The binder covers a mostly helical face of the phosphocarrier protein HPr from Turicimonas muris, where polar side chains lie between hydrophobic patches and flanking loops. It is a 71-residue minibinder that meets this surface with two helices. All structures and binding effects here are computed, not measured in a laboratory.

Target: MKTIKVTVLNKLGLHARPATKLTQKANEFLSSLKITNGRREVNGKSIMGVMLMAASRGTELTLIGDGTDEDEMLSELKQMFEDKFGEAQ

Starting binder: SEEKRRVLRLLAELRDAHTEYSARVMKELKRRLPKIMSEEEALRILKRVAKVFAAVYKPLAKIYLEVVDAQ

Structure prediction before any mutation:
Amino acid sequence: MKTIKVTVLNKLGLHARPATKLTQKANEFLSSLKITNGRREVNGKSIMGVMLMAASRGTELTLIGDGTDEDEMLSELKQMFEDKFGEAQ
Amino acid sequence: SEEKRRVLRLLAELRDAHTEYSARVMKELKRRLPKIMSEEEALRILKRVAKVFAAVYKPLAKIYLEVVDAQ
């Protein structure tokens, strides 16, 4: 089990498009993914769960990966947050 | 529009139903495969099955976003 912290950097936050990119990428890995903002924990592979979190820019999230490929999964997800999910802002 | 929201809800439900089903299948395979093969072989098969599930998830996500972008 591995835990990392990421911050939502894109202006619009985890709306439908970045939420789709995040869940699609996570579903490529064997490891389970949980995402928490400290108040709510959701399945990071669930589009409905991630959308319900409604994380805005500036929100710090904890990603909890558990499985054989947890390091690779969390590394790629961290990069996606850092790249603002490909959004210019 | 109200119909767009209803369609998006159905597609999100479809995406999550597939995710939940695949997670259940992967959990059972992880438990059962080592009973009939080595741990290394079991992991290799698990990765292949995960790739099959991912190949289905990708077009579902694309369709969802196409509806998001629809007027």
């Amino acid at each position: 089990m591995k835990t990392i912290k990421v911050t939502v950097l894109n202006k619009l936050g985890l709306h439908a498009r970045p939420a789709t990119k995040l869940t699609q990428k996570a579903n490529e890995f064997l490891s389970s993914l949980k995402i928490t903002n400290g108040r709510r924990e959701v399945n990071g592979k669930s589009i409905m769960g991630v959308m319900l979190m409604a994380a805005s820019r500036g929100t710090e999230l904890t990603l909890i990966g558990d499985g054989t490929d947890e390091d690779e999964m969390l590394s790629e997800l961290k990069q996606m947050f850092e790249d603002k999910f490909g959004e210019a802002q | 529009s109200e119909e767009k929201r209803r369609v998006l809800r159905l597609l999100a439900e479809l995406r999550d139903a597939h995710t939940e089903y695949s997670a259940r299948v992967m959990k059972e395979l992880k438990r059962r495969l080592p009973k009939i093969m080595s741990e290394e072989e079991a992991l290799r098969i698990l990765k292949r099955v995960a790739k099959v599930f991912a190949a289905v998830y990708k077009p579902l996500a694309k369709i969802y976003l196409e509806v998001v972008d629809a007027q």

At the outset, the binder's first helix sets Ala12 and Glu13 against target Met48, while its Asp16 hydrogen-bonds to target Ser46 and the backbone of Ile47 and Met48. On the second helix, Asp69 forms a salt bridge with target Arg17. Each mutant is made from the incumbent, the best binder so far, and compared with it.

In silico, lysine 47 to leucine with alanine 54 to arginine should lower affinity sharply. Lys47 rests on target Leu30, and Ala54 only grazes target Asn27 and Glu28. Arginine may be too bulky there, but the mutant has no reliable pose, and neither substitution can be blamed alone.

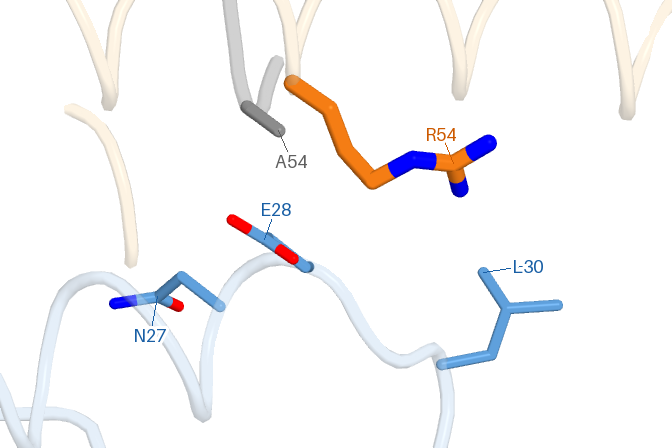
Alanine 54 to arginine near target Asn27, Glu28 and Leu30, with the old side chain gray, the new one orange and target residues blue. These views use one predicted model apiece and draw its polar contacts as dashes; the text follows the consensus of the predictions, so the two can differ.

For alanine 61 to serine, predicted affinity improves greatly. The alanine hardly reaches target Thr20 and Gln24, whereas serine hydrogen-bonds to Gln24. Nearby, binder Tyr57 gains a hydrogen bond to Asn27 and binder Lys58 settles against Gln24. A hydroxyl probably suits this polar spot because it adds little bulk. This mutant becomes the incumbent.

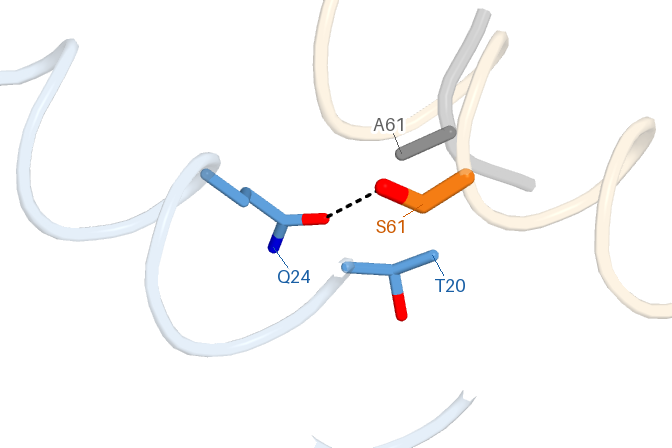
Alanine 61 to serine, with target Thr20 and Gln24.

Tyrosine 57 to threonine with valine 68 to tyrosine brings a large computed loss in complex formation. Tyr68 leans on target Ala16, which valine only brushed. Thr57 hydrogen-bonds to target Gln24 but gives up the tyrosine's packing on Gln24 and Asn27 and its bond to Asn27. The missing ring is a plausible cause, though the two changes are confounded.

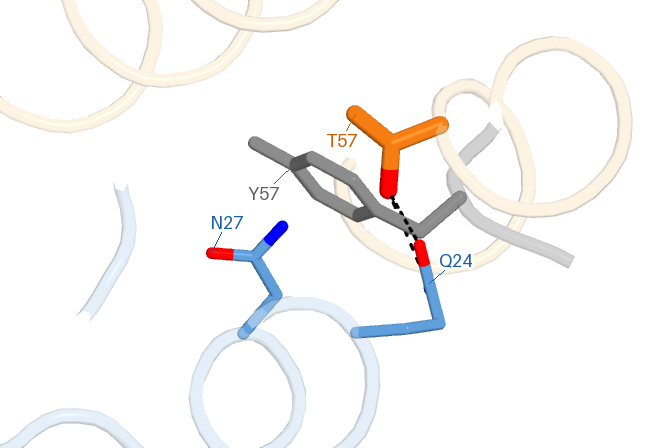
Tyrosine 57 to threonine, with target Gln24 and Asn27.

According to the prediction, arginine 15 to tyrosine with serine 61 to tyrosine makes the binder far worse at holding the target. Arg15 hydrogen-bonds to target Thr23 and the Thr20 backbone and lies against Ile47, while Ser61 bonds to Gln24. Rigid rings may crowd this stretch, but no trustworthy pose emerges to show it.

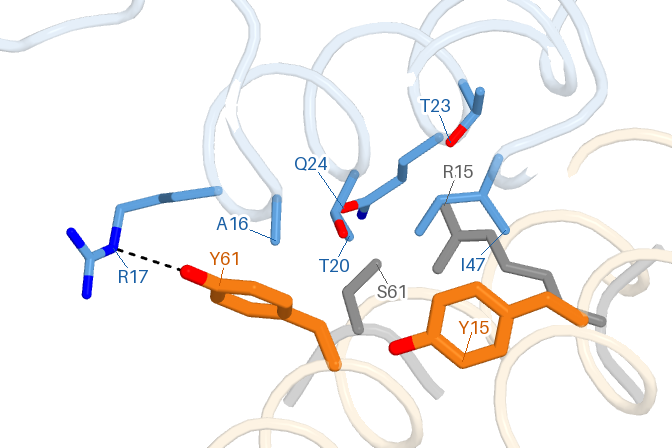
Arginine 15 to tyrosine and serine 61 to tyrosine, with target Thr20, Thr23, Gln24 and Ile47.

The mutant combining leucine 43 to aspartate and alanine 50 to glutamine is predicted to be affinity-enhancing. Position 43 stays marginal, near target Thr68. Where alanine scarcely met target Leu30, Gln50 lies along Phe29 and Leu30 and hydrogen-bonds to the Asn27 backbone. That reach is the likelier explanation, although it is not tested alone. Both substitutions are carried forward.

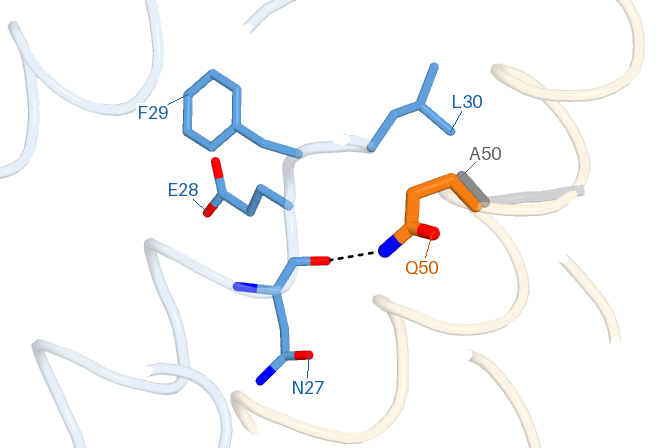
Alanine 50 to glutamine, with target Asn27, Glu28, Phe29 and Leu30.

In silico, glutamine 50 to isoleucine with lysine 58 to leucine should weaken binding severely. No dependable pose results. Isoleucine cannot supply the glutamine's side-chain bond to the target backbone, and leucine puts a purely hydrophobic group where lysine met target Gln24. Either could be responsible.

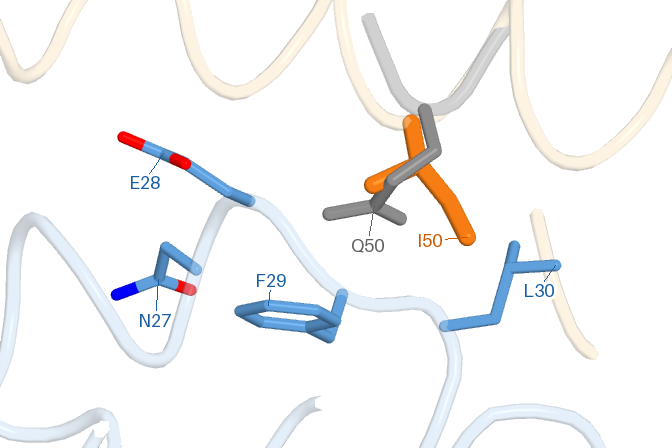
Glutamine 50 to isoleucine, laid onto the earlier design's pose, with target Asn27, Glu28, Phe29 and Leu30.

With lysine 58 to histidine alone, predicted affinity declines steeply. Histidine still contacts target Gln24, and elsewhere binder Arg15 loses its bond to the Thr20 backbone while binder Thr19 gains one to Asn27. These contacts do not explain so large a drop; lysine's charge or flexibility may matter.

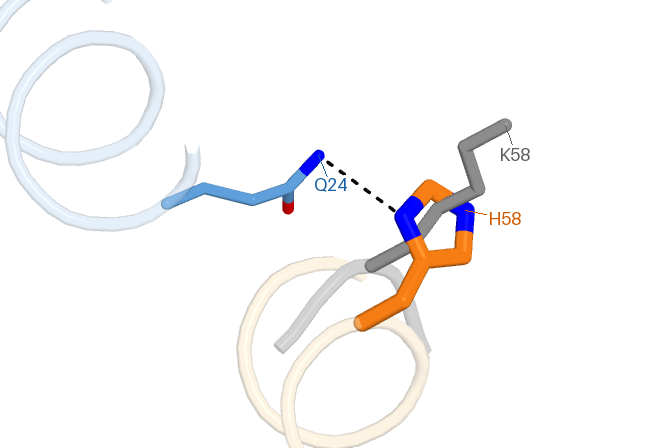
Lysine 58 to histidine, with target Gln24.

Tyrosine 57 to glutamate means a large modelled loss for the complex. Glutamate keeps a hydrogen bond and packing with target Asn27 but no longer covers Gln24, and binder Tyr64 leaves target Ile47. A hydrogen bond apparently cannot stand in for the ring's broad surface.

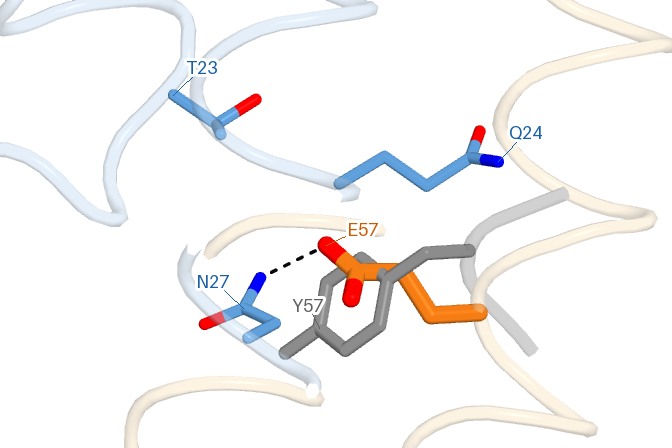
Tyrosine 57 to glutamate, with target Thr23, Gln24 and Asn27.

The prediction has aspartate 43 to glutamate with leucine 65 to arginine holding the target much less well. Asp43 is peripheral, but Leu65 sits against target Arg17 and Thr20, so arginine would bring like charges together. With two changes and no credible pose, that repulsion remains an inference.

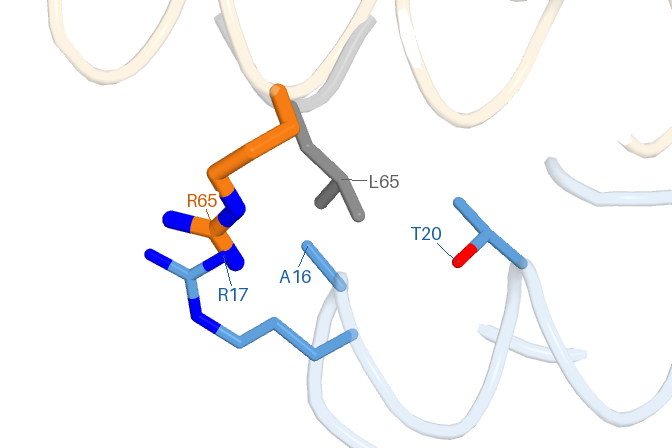
Leucine 65 to arginine, laid onto the earlier design's pose, with target Ala16, Arg17 and Thr20.

Arginine 15 to methionine with alanine 23 to glutamate is classed as raising predicted affinity. Methionine keeps the contact with target Ile47, a natural hydrophobic partner, while shedding the arginine's hydrogen bonds. Glu23 bonds to target Asn43, where alanine had no steady partner. Binder Thr19 gains a bond to the Lys45 backbone and binder Leu46 meets Leu30, although Tyr57 and Ser61 lose their bonds to Asn27 and Gln24. The credit cannot be divided, and the pair enters the incumbent.

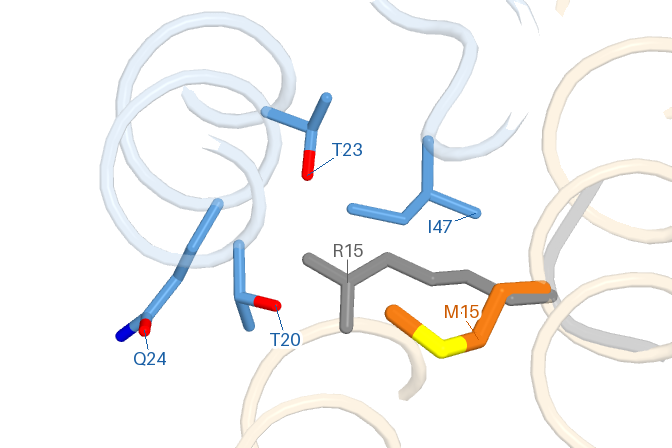
Arginine 15 to methionine, with target Thr20, Thr23, Gln24 and Ile47.

In silico, alanine 12 to methionine with tyrosine 21 to isoleucine should leave affinity about the same. Met12 extends the alanine's contact with target Met48 to Ile47, while position 21 has no lasting partner either way. The added hydrophobic contact brings no evident net benefit, and the incumbent stays.

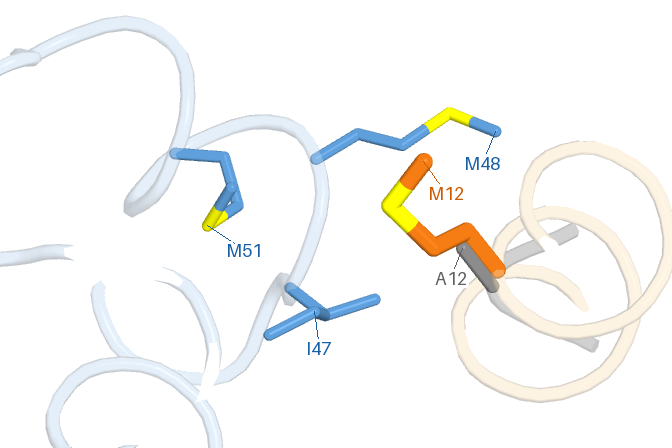
Alanine 12 to methionine, with target Ile47, Met48 and Met51.

For glutamate 20 to aspartate, computed affinity holds steady. Neither side chain engages the target consistently, and the charge is preserved, so the interface presumably notices little. Glu20 is retained.

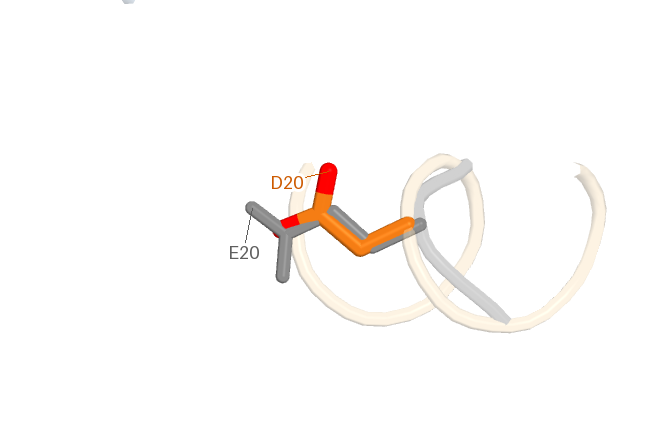
Glutamate 20 to aspartate, with no target residue close enough to draw.

Arginine 5 to glutamate with valine 7 to isoleucine makes no real difference to predicted complex formation. Both positions lie away from the target, which probably explains why even a charge reversal is tolerated. Neither is kept.

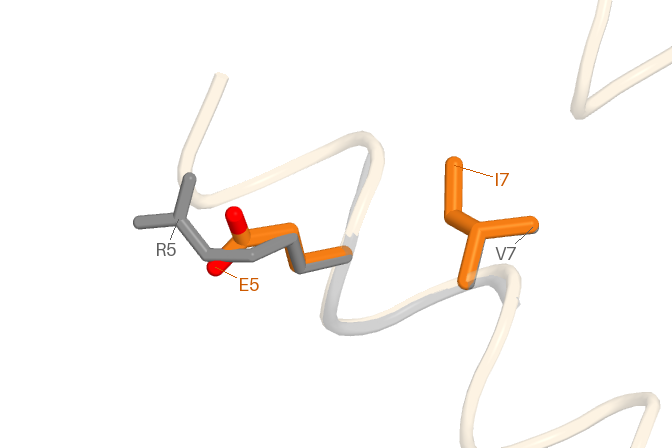
Arginine 5 to glutamate and valine 7 to isoleucine, with no target residue close enough to draw.

According to the prediction, tyrosine 57 to lysine greatly weakens the binder's hold. In the incumbent, the tyrosine spans target Thr23, Gln24 and Asn27 and hydrogen-bonds to Thr23. Lysine contacts and bonds to Asn27 only, and binder Lys58 comes off Gln24. Since both charges fare badly here, the lost ring looks like the common cause.

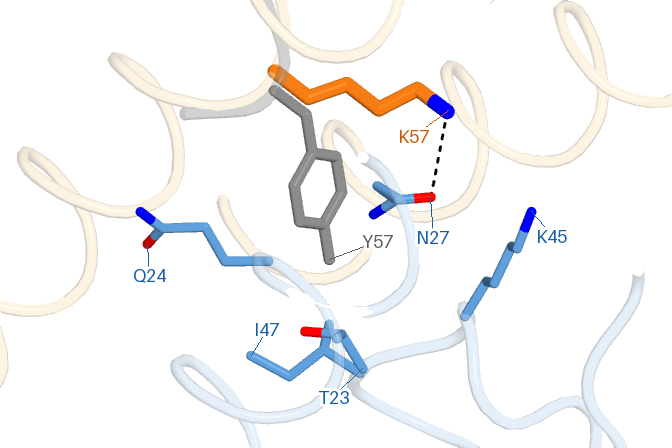
Tyrosine 57 to lysine, with target Thr23, Gln24 and Asn27.

The mutant pairing leucine 46 to isoleucine with tyrosine 57 to glutamate is strongly affinity-reducing in the model. Ile46 nearly loses the leucine's contact with target Leu30, and Glu57 retains only packing against Asn27. The glutamate was costly alone in an earlier incumbent, so this says little about isoleucine.

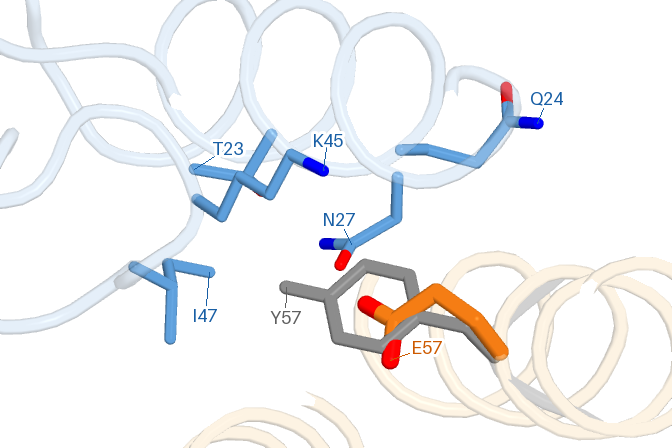
Tyrosine 57 to glutamate, with target Thr23, Gln24 and Asn27.

In silico, alanine 12 to phenylalanine with serine 61 to tyrosine should cut affinity substantially. Phe12 contacts target Ile47 instead of Met48, Tyr61 contacts Thr20 instead of Gln24, and binder Tyr57 loses Thr23. Both mutants carrying Tyr61 fare poorly, suggesting limited room there, though neither isolates it.

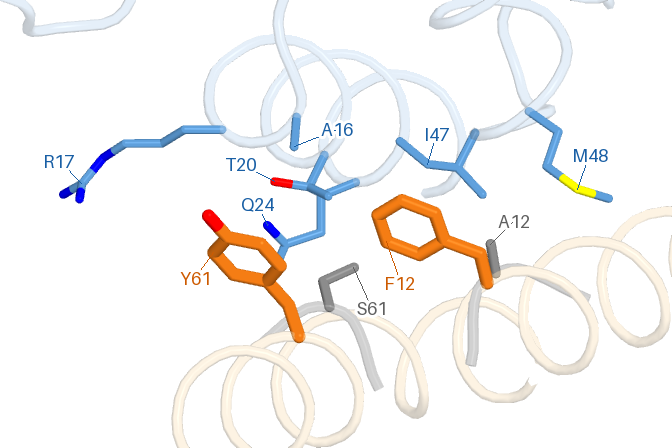
Alanine 12 to phenylalanine and serine 61 to tyrosine, with target Thr20, Gln24, Ile47 and Met48.

For glutamate 23 to arginine with tyrosine 64 to glutamine, modelled affinity falls a long way. Arg23 forfeits the bond to target Asn43, and binder Leu46 slips off Leu30. Gln64 still touches target Thr20, as tyrosine did. The lost bond, the charge reversal or the missing ring could each contribute.

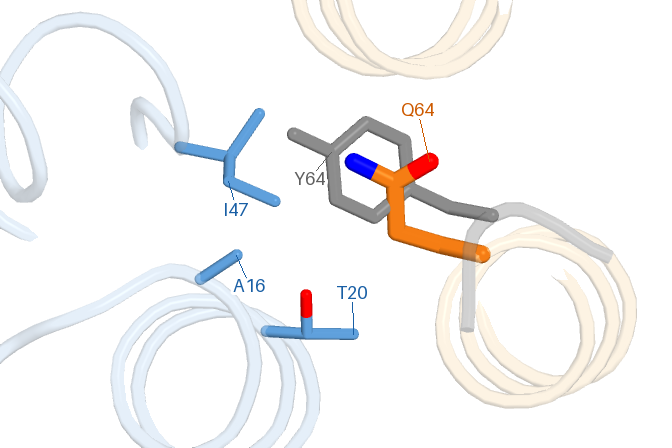
Tyrosine 64 to glutamine, with target Ala16, Thr20 and Ile47.

Methionine 26 to leucine with glutamine 50 to histidine leaves predicted complex formation essentially unchanged. Leu26 rests on target Leu30, which methionine only skimmed. His50 preserves the glutamine's contacts, adds a bond to the target's Phe29 backbone and reaches Glu28, which binder Ala54 relinquishes. Histidine seems able to play the glutamine's role, but the incumbent stands.

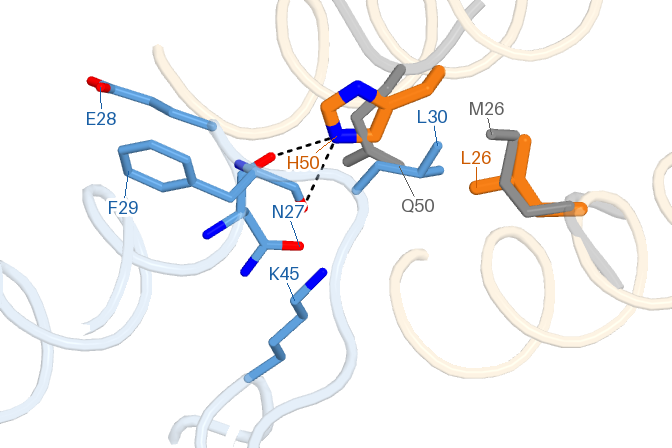
Glutamine 50 to histidine and methionine 26 to leucine, with target Asn27, Glu28, Phe29 and Leu30.

The best design overall carries Met15, Glu23, Asp43, Gln50 and Ser61. It is predicted to bind far better than the starting design, with a confidently modelled interface.

Its sequence is: SEEKRRVLRLLAELMDAHTEYSERVMKELKRRLPKIMSEEEADRILKRVQKVFAAVYKPLSKIYLEVVDAQ

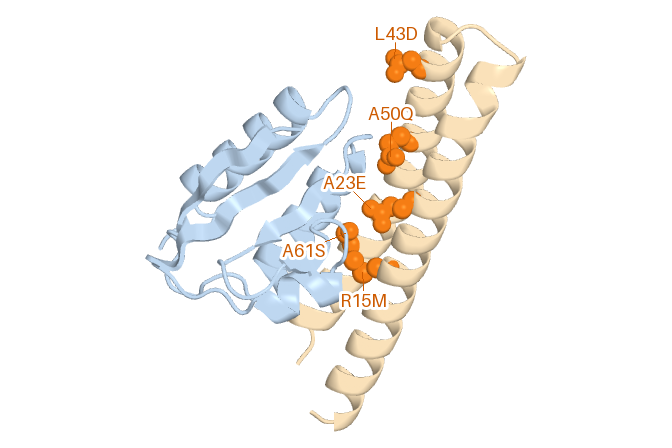
The whole final complex, with the target pale blue, the binder pale orange and side chains that differ from the start as orange spheres.

Against this target, the predictions favor a binder with tyrosine at 57, spread over target Thr23, Gln24 and Asn27, flanked by lysine at 58 and a small serine at 61 against Gln24. Position 50 appears to suit glutamine or histidine, which can bond to the target backbone while lying along Phe29 and Leu30. Methionine at 15 against target Ile47 and glutamate at 23 bonded to target Asn43 are favored as a pair.

Binder Asp16 by target Ser46, Ile47 and Met48, and binder Asp69 by target Arg17, persist in the best model but were never varied. Leucine at 65 and tyrosine at 64 are worth keeping against target Thr20, on the evidence of double mutants. The predictions argue most directly against charged replacements at 57 and histidine at 58, and more tentatively against a large ring at 61, isoleucine at 50 and arginine at 23, 54 or 65. The changes tried away from the interface offer no predicted gain.